Substitutions in a minibinder against a SUKH-3 immunity protein

The target was the SUKH-3 immunity protein of a toxin-antitoxin system from Actinomycetes.

Target sequence: MTRAAATGYDGLSSRQPPESELRAFLRDCFALGDEELFVGHADRVTEALAAIPADARFAAFCTYREVSGHFAMAFDVGIEGRLAERVGRREFAVRLAACFATYVLYGDTEPPGLWSLIRPDGSHLLAALHEDDDRYLLDVVTAPLPDKPGVRVDESLWQVH

Starting binder sequence: MKFEELREGGNYTKEEVVELLEEIIEEVEEALENGILPRELAEMMIKSAKRLKEFAKNGMIIEKLAVRVLIEYYETIEEARRRR

Modelled complex:
């Protein structure tokens, strides 16, 4: 029985960059040529995939879509294993947060129900998230967010982690 | 596994996703043969599904993208059946 593949580098960003800037970031982050990277909006992926030569071999792909609440973009990045060995999930999130001056939320937590939240300066918080359809709200975080003063702070989340 | 049970938030293995991609290609081909889908649309759907299978076989992590595509394709076929 083959183990299930690890979840890709999916998450939320508090800002949505233009697609061309997201593409440039991914090329730089993974050291890829344009021909090795697919980037597209989740609602238009079918047409984009159909237009690509059958023998093309991407090393990475990224889809994105708009969300609301405290975040503006949901992203899903799939990469070859060799790229994941060079750039881990946290490092990816830190670089993304810095590049676009954005909060990045992703889930690799044990316990369930807590998420990693990377601030633009690269610092790592824990967060509880409320989601309803495509609306995402931070319920509680482990340190204050000056630009989101309504979000509750509870440092004890670290003790459960 | 049934297409109507797919959810974007669900956890699916690569093997499950590849099997569903193979099945949806057959469903699209049948819909084309039965006059339910236009040829251009059916060919686009098949190309995209085959591309996702190649990504999975090349070791890329594609499960969430593939599930989203599978849900879209199933709904497209069902809508086409209702309009016929």

All structures and binding changes described here were computed, not measured.

1. E63→K tied in predicted binding with the parent sequence, here the starting design, and was not kept. In binder helix 4, glutamate had only grazed target A5, and lysine found no steady partner. Binder S48 lost a hydrogen bond to the target T46 backbone and binder I61 left target T7, at no evident cost.

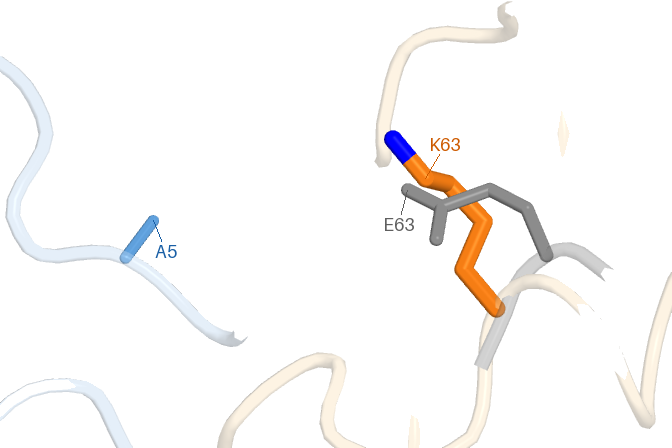
E63→K beside target A5, with the old side chain gray, the new one orange and the target blue. In every panel, a dashed line is a polar contact in that particular model; the text goes by what most predictions agree on, which may be fewer bonds.

2. Once E15→R was introduced, the predicted interaction persisted about unaltered, and the parent stayed. Neither residue at this helix 2 position made steady contact with the target, which probably explains why reversing the charge mattered little.

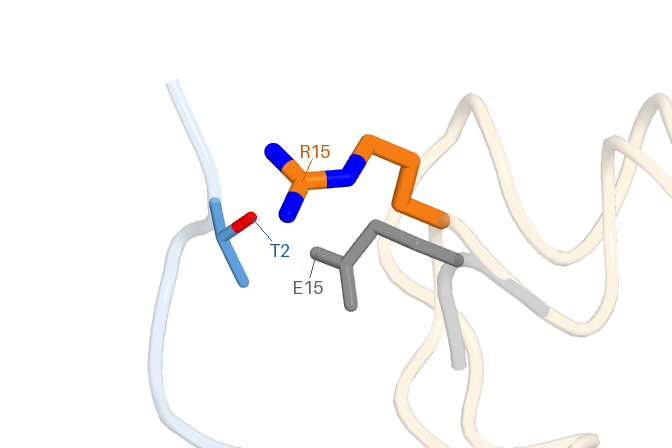
E15→R, shown with target T2.

3. Under M44→R/I61→N/E63→F/V69→D, predicted binding was severely impaired, and the mutant could not be placed reliably on the target. Binder M44 had rested against target T46, E47 and A50, and binder I61 against target A6 and T7. Making three nonpolar side chains polar or charged may have been costly, but no single substitution could be blamed.

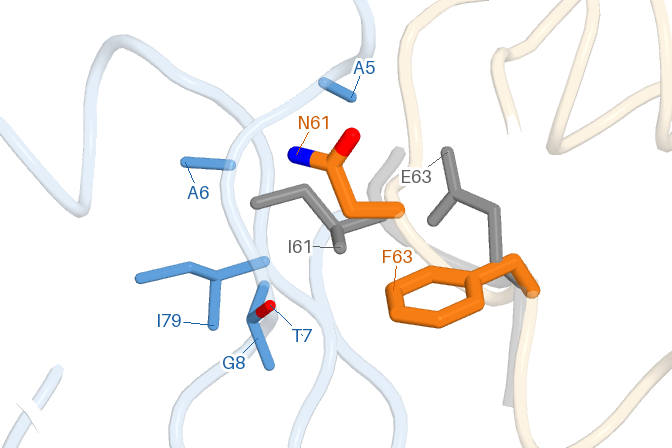
I61→N and E63→F overlaid on the parent's pose, with target A5, A6, T7, G8 and I79.

4. For I62→S, the takeaway was that predicted binding improved. In the loop between binder helices 3 and 4, isoleucine had leaned on target F61, whereas serine hydrogen-bonded to target D76, a natural partner for a small hydroxyl group. The binder also shifted, moving its M60 from target F58 and F61 to G78 and I79, so the new bond may be only part of the reason. This mutant became the parent sequence.

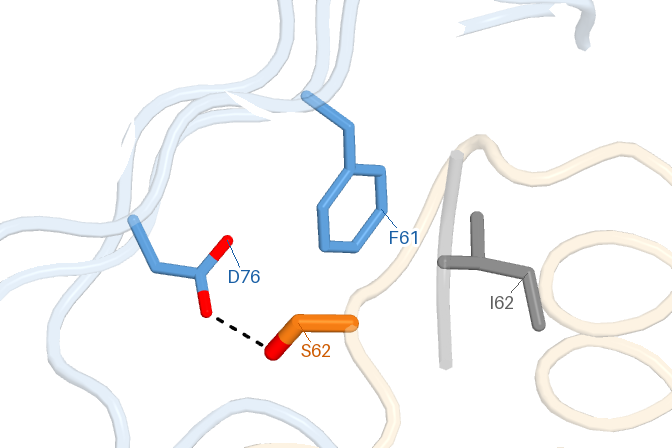
I62→S with target F61 and D76.

5. N58→E was predicted to strengthen binding greatly. At the end of binder helix 3, asparagine had merely brushed target A6. Glutamate formed salt bridges with target R3 and R57, suggesting that a negative charge suited this basic spot, and binder R51 gained a hydrogen bond to the target A54 backbone. The substitution was carried forward.

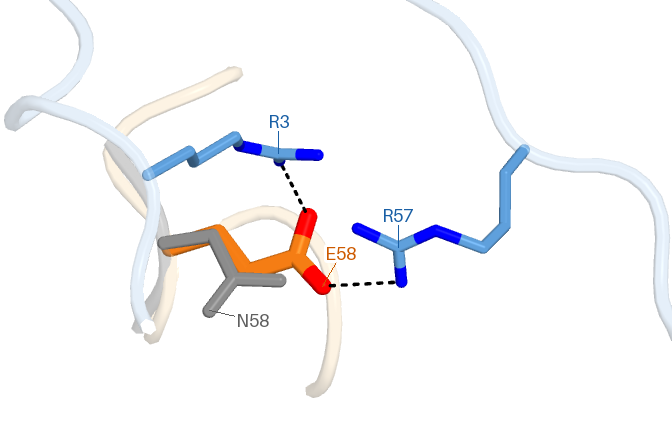
N58→E with target R3 and R57.

6. G59→Y, set against the parent sequence, gave weaker predicted binding and was dropped. The tyrosine lay against target A6, which the loop glycine had scarcely reached, but binder E58 lost its salt bridge to target R57. The loop may need glycine's flexibility or small size to position that neighbor.

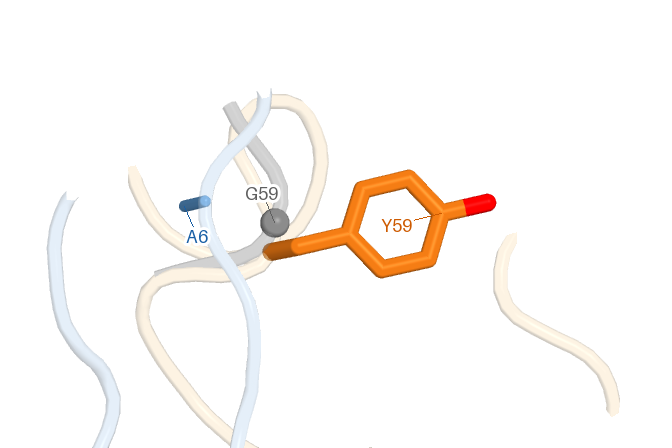
G59→Y with target A6.

7. S48→A versus the parent sequence was a tie in predicted binding, and serine stayed. In helix 3, alanine still touched target T46 but gave up hydrogen bonds to the backbone of target T46 and A50. Those bonds apparently added little, perhaps because water could replace them.

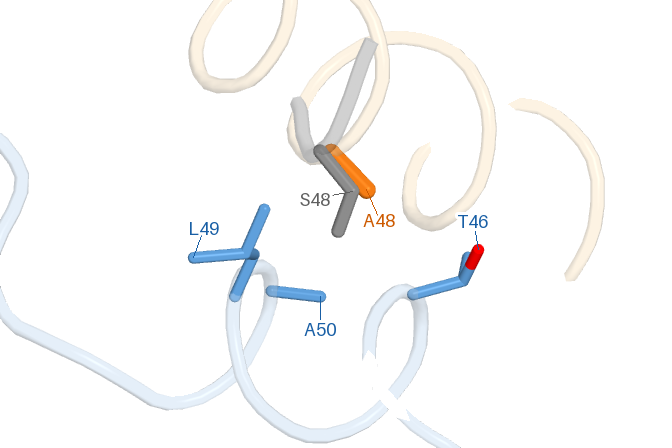
S48→A with target T46, L49 and A50.

8. Once F55→E was introduced, the predicted interaction weakened sharply, leaving no dependable model of the complex. The helix 3 phenylalanine had nestled against target L49, F58 and F61. Burying a carboxylate among such hydrophobic side chains is costly, which probably explains the loss. The parent was retained.

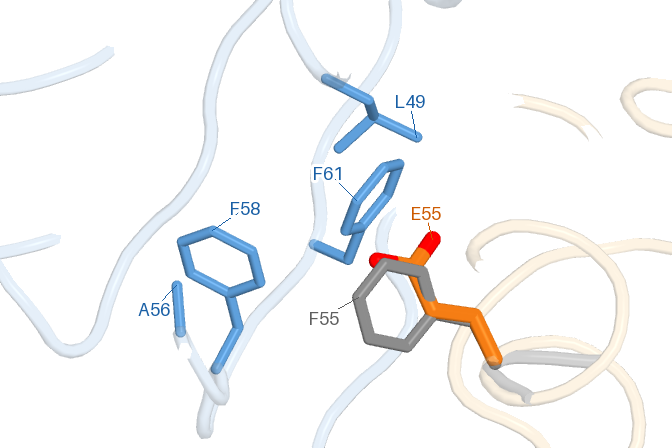
F55→E overlaid on the parent's pose, with target L49, A56, F58 and F61.

9. Under L52→F/L65→N/R68→K/E72→R, modelled binding was heavily impaired, and the binder's placement became uncertain. In the parent, which was kept, L52 had contacted target L49, L65 had met target A42 and T63, and R68 had paired with target D43. Crowding at 52 or lost nonpolar contact at 65 could be responsible, but the effects were not separated.

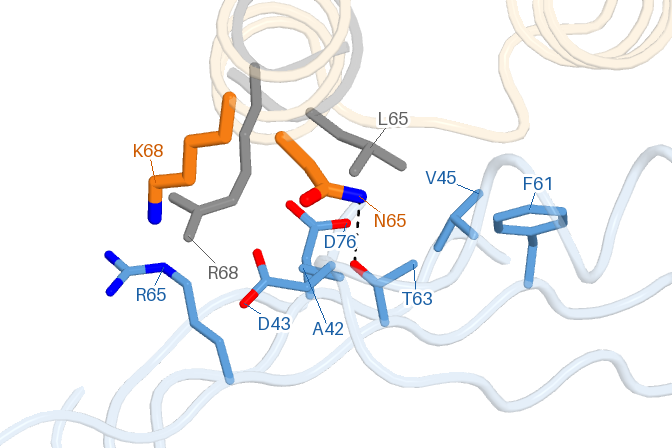
L65→N and R68→K with target A42, D43, V45, F61, T63, R65 and D76.

10. For Y73→Q, the result was improved predicted binding. Tyrosine in helix 4 had rested on target T46, while glutamine hydrogen-bonded to it. Binder E72 also gained a hydrogen bond to that threonine, and binder V69 and R51 met target V45 and L49, respectively. The slimmer side chain may have let the helices settle more snugly, and it joined the parent sequence.

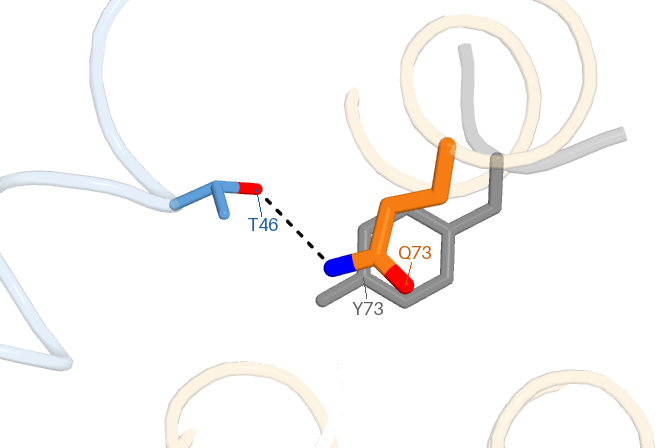
Y73→Q with target T46.

11. S62→E was predicted to weaken binding greatly. The binder loop lost its hydrogen bond to target D76 and instead held a negative charge near both target D76 and D10. Repulsion from this acidic pair was the likely cause, and serine was retained.

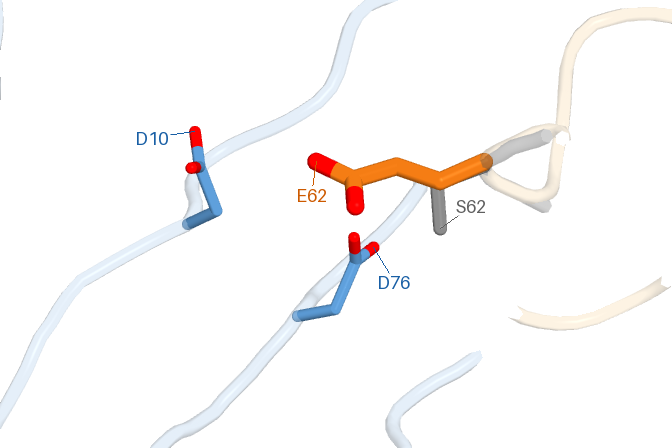
S62→E with target D10 and D76.

12. M1→S/F3→L/L21→F/F55→L, compared with the parent sequence, gave stronger predicted binding, and all four were carried forward. Only position 55 contacted the target, where leucine kept F61 but let go of L49 and F58. Nearby, binder L52 gained contact with target V45. These contacts did not clearly explain the gain, and the three substitutions away from the interface may have contributed.

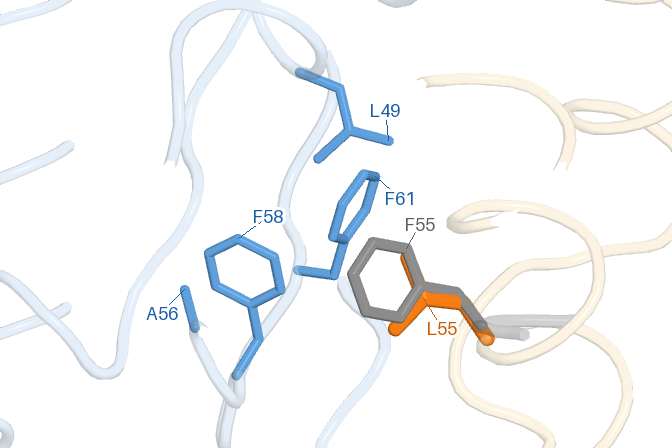
F55→L with target L49, A56, F58 and F61.

13. L65→H versus the parent sequence left the predicted advantage with the parent. The helix 4 leucine had fitted against target A42, F61 and T63. Histidine kept only T63, adding a hydrogen bond to it that apparently did not repay the lost hydrophobic contact.

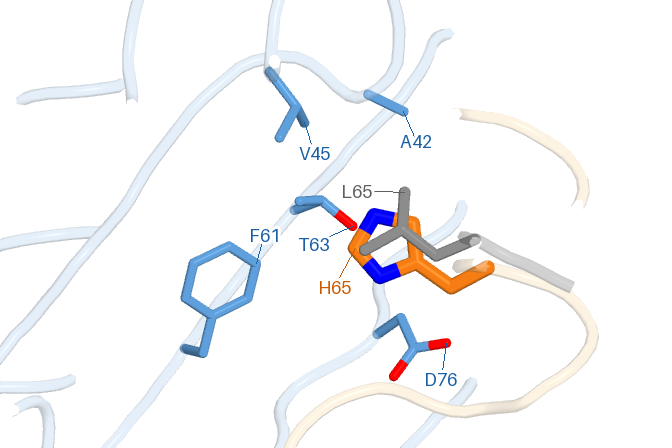
L65→H with target A42, V45, F61, T63 and D76.

14. Once M60→D was introduced, the modelled interaction weakened drastically, so the parent stood. The loop methionine had spread across target A6, A59, A60, G78, I79 and E80. Aspartate lost that packing and brought a like charge near target E80, and both changes probably hurt.

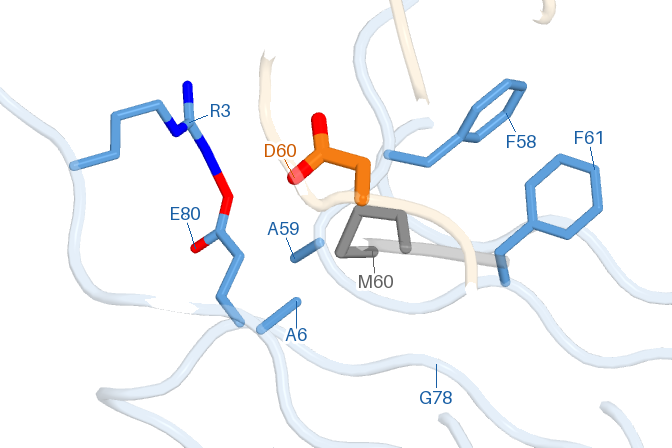
M60→D with target R3, A6, F58, A59, F61, G78 and E80.

15. Under R68→K, predicted binding was preserved, and the parent was unchanged. Lysine maintained the salt bridge from helix 4 to target D43 and also touched target A42, so either positive residue seemed adequate. This made it an unlikely sole cause of the loss in mutant 9.

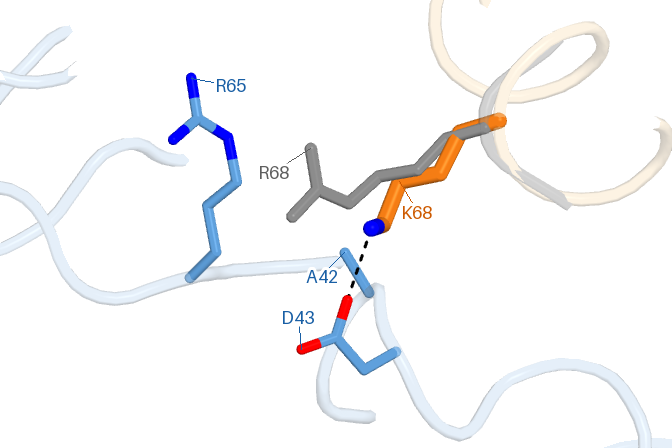
R68→K with target A42, D43 and R65.

16. For E72→A, predicted binding held steady, and glutamate stayed. By now this helix 4 residue no longer showed its hydrogen bond to target T46 and lay against the similarly charged target D43. Alanine made no lasting contact, so lost packing and relieved repulsion may have cancelled out.

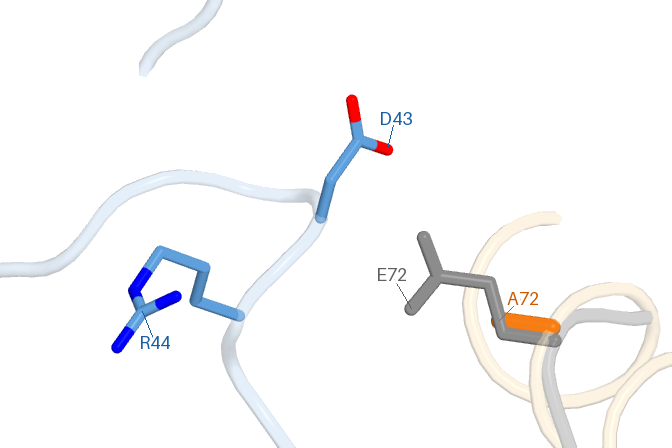
E72→A with target D43 and R44.

17. R51→M was predicted to leave binding essentially unchanged and was not adopted. Methionine kept the contacts from helix 3 to target L49 and A54 but lacked arginine's hydrogen bonds to the backbone of target P53 and A56. A long side chain's packing therefore seemed sufficient here.

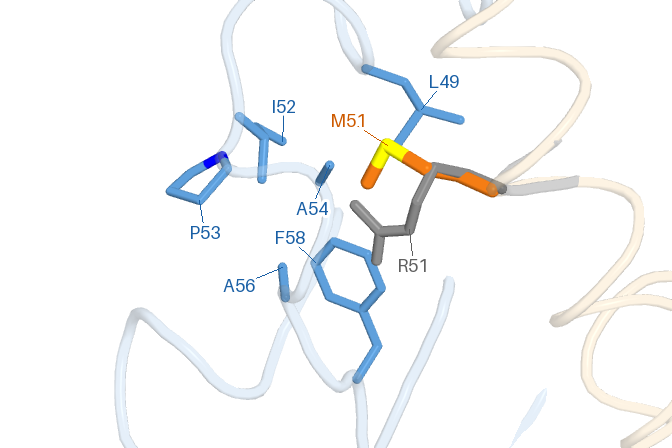
R51→M with target L49, I52, P53, A54, A56 and F58.

18. K47→R/S48→F/E58→N/M60→F, against the parent sequence, was far weaker in predicted binding, yielded no trustworthy complex and was discarded. Binder K47 and S48 had hydrogen-bonded to the target backbone around A50, while E58 by this stage only skimmed target A6. Aromatic rings may have crowded binder positions 48 and 60, though no substitution was isolated as the cause.

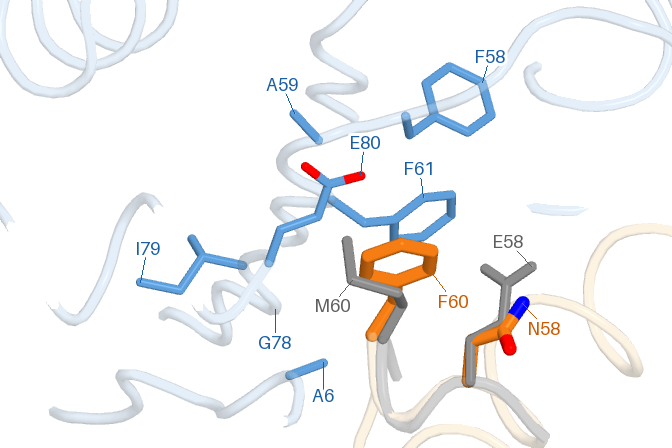
M60→F and E58→N overlaid on the parent's pose, with target A6, F58, A59, F61, G78, I79 and E80.

The best design overall was mutant 12, which carried M1→S/F3→L/L21→F/F55→L/N58→E/I62→S/Y73→Q. It was predicted to bind far better than the start, with a confidently modelled interface.

Final binder sequence: SKLEELREGGNYTKEEVVELFEEIIEEVEEALENGILPRELAEMMIKSAKRLKELAKEGMISEKLAVRVLIEQYETIEEARRRR

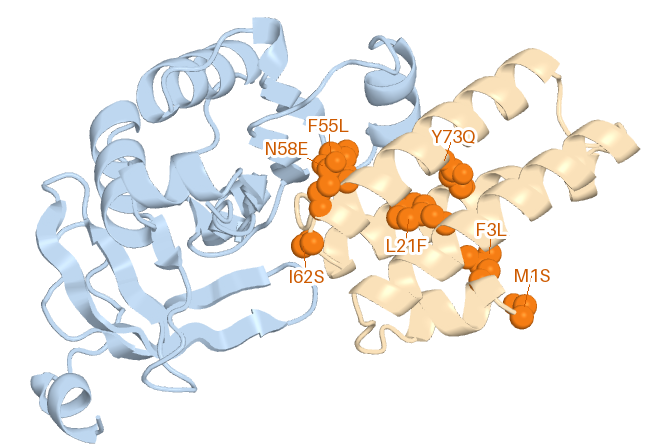
The final complex, with the target pale blue, the binder pale orange and side chains that differ from the start as orange spheres.

Against this target, the predictions favored a hydrophobic center built from binder helices 3 and 4 and their connecting loop. Binder L55 and L65 met target F61, binder L52 and V69 met target V45, and binder M60 covered the surface around target A59 and I79. Leucine or phenylalanine served at 55, while glutamate there, aspartate at 60 and histidine at 65 were disfavored.

Around that center, the predictions favored matched polar groups on the binder: serine at 62 for target D76, glutamine at 73 for target T46, and arginine or lysine at 68 for target D43. Glutamate at 58 brought a large predicted gain, although its salt bridges to target R3 and R57 did not persist in the final model. Binder positions 48 and 51 tolerated nonpolar replacements that kept their packing. The changes to avoid were bulk at binder position 59 and, above all, negative charge against the target's hydrophobic patch or beside its D10, D76 and E80.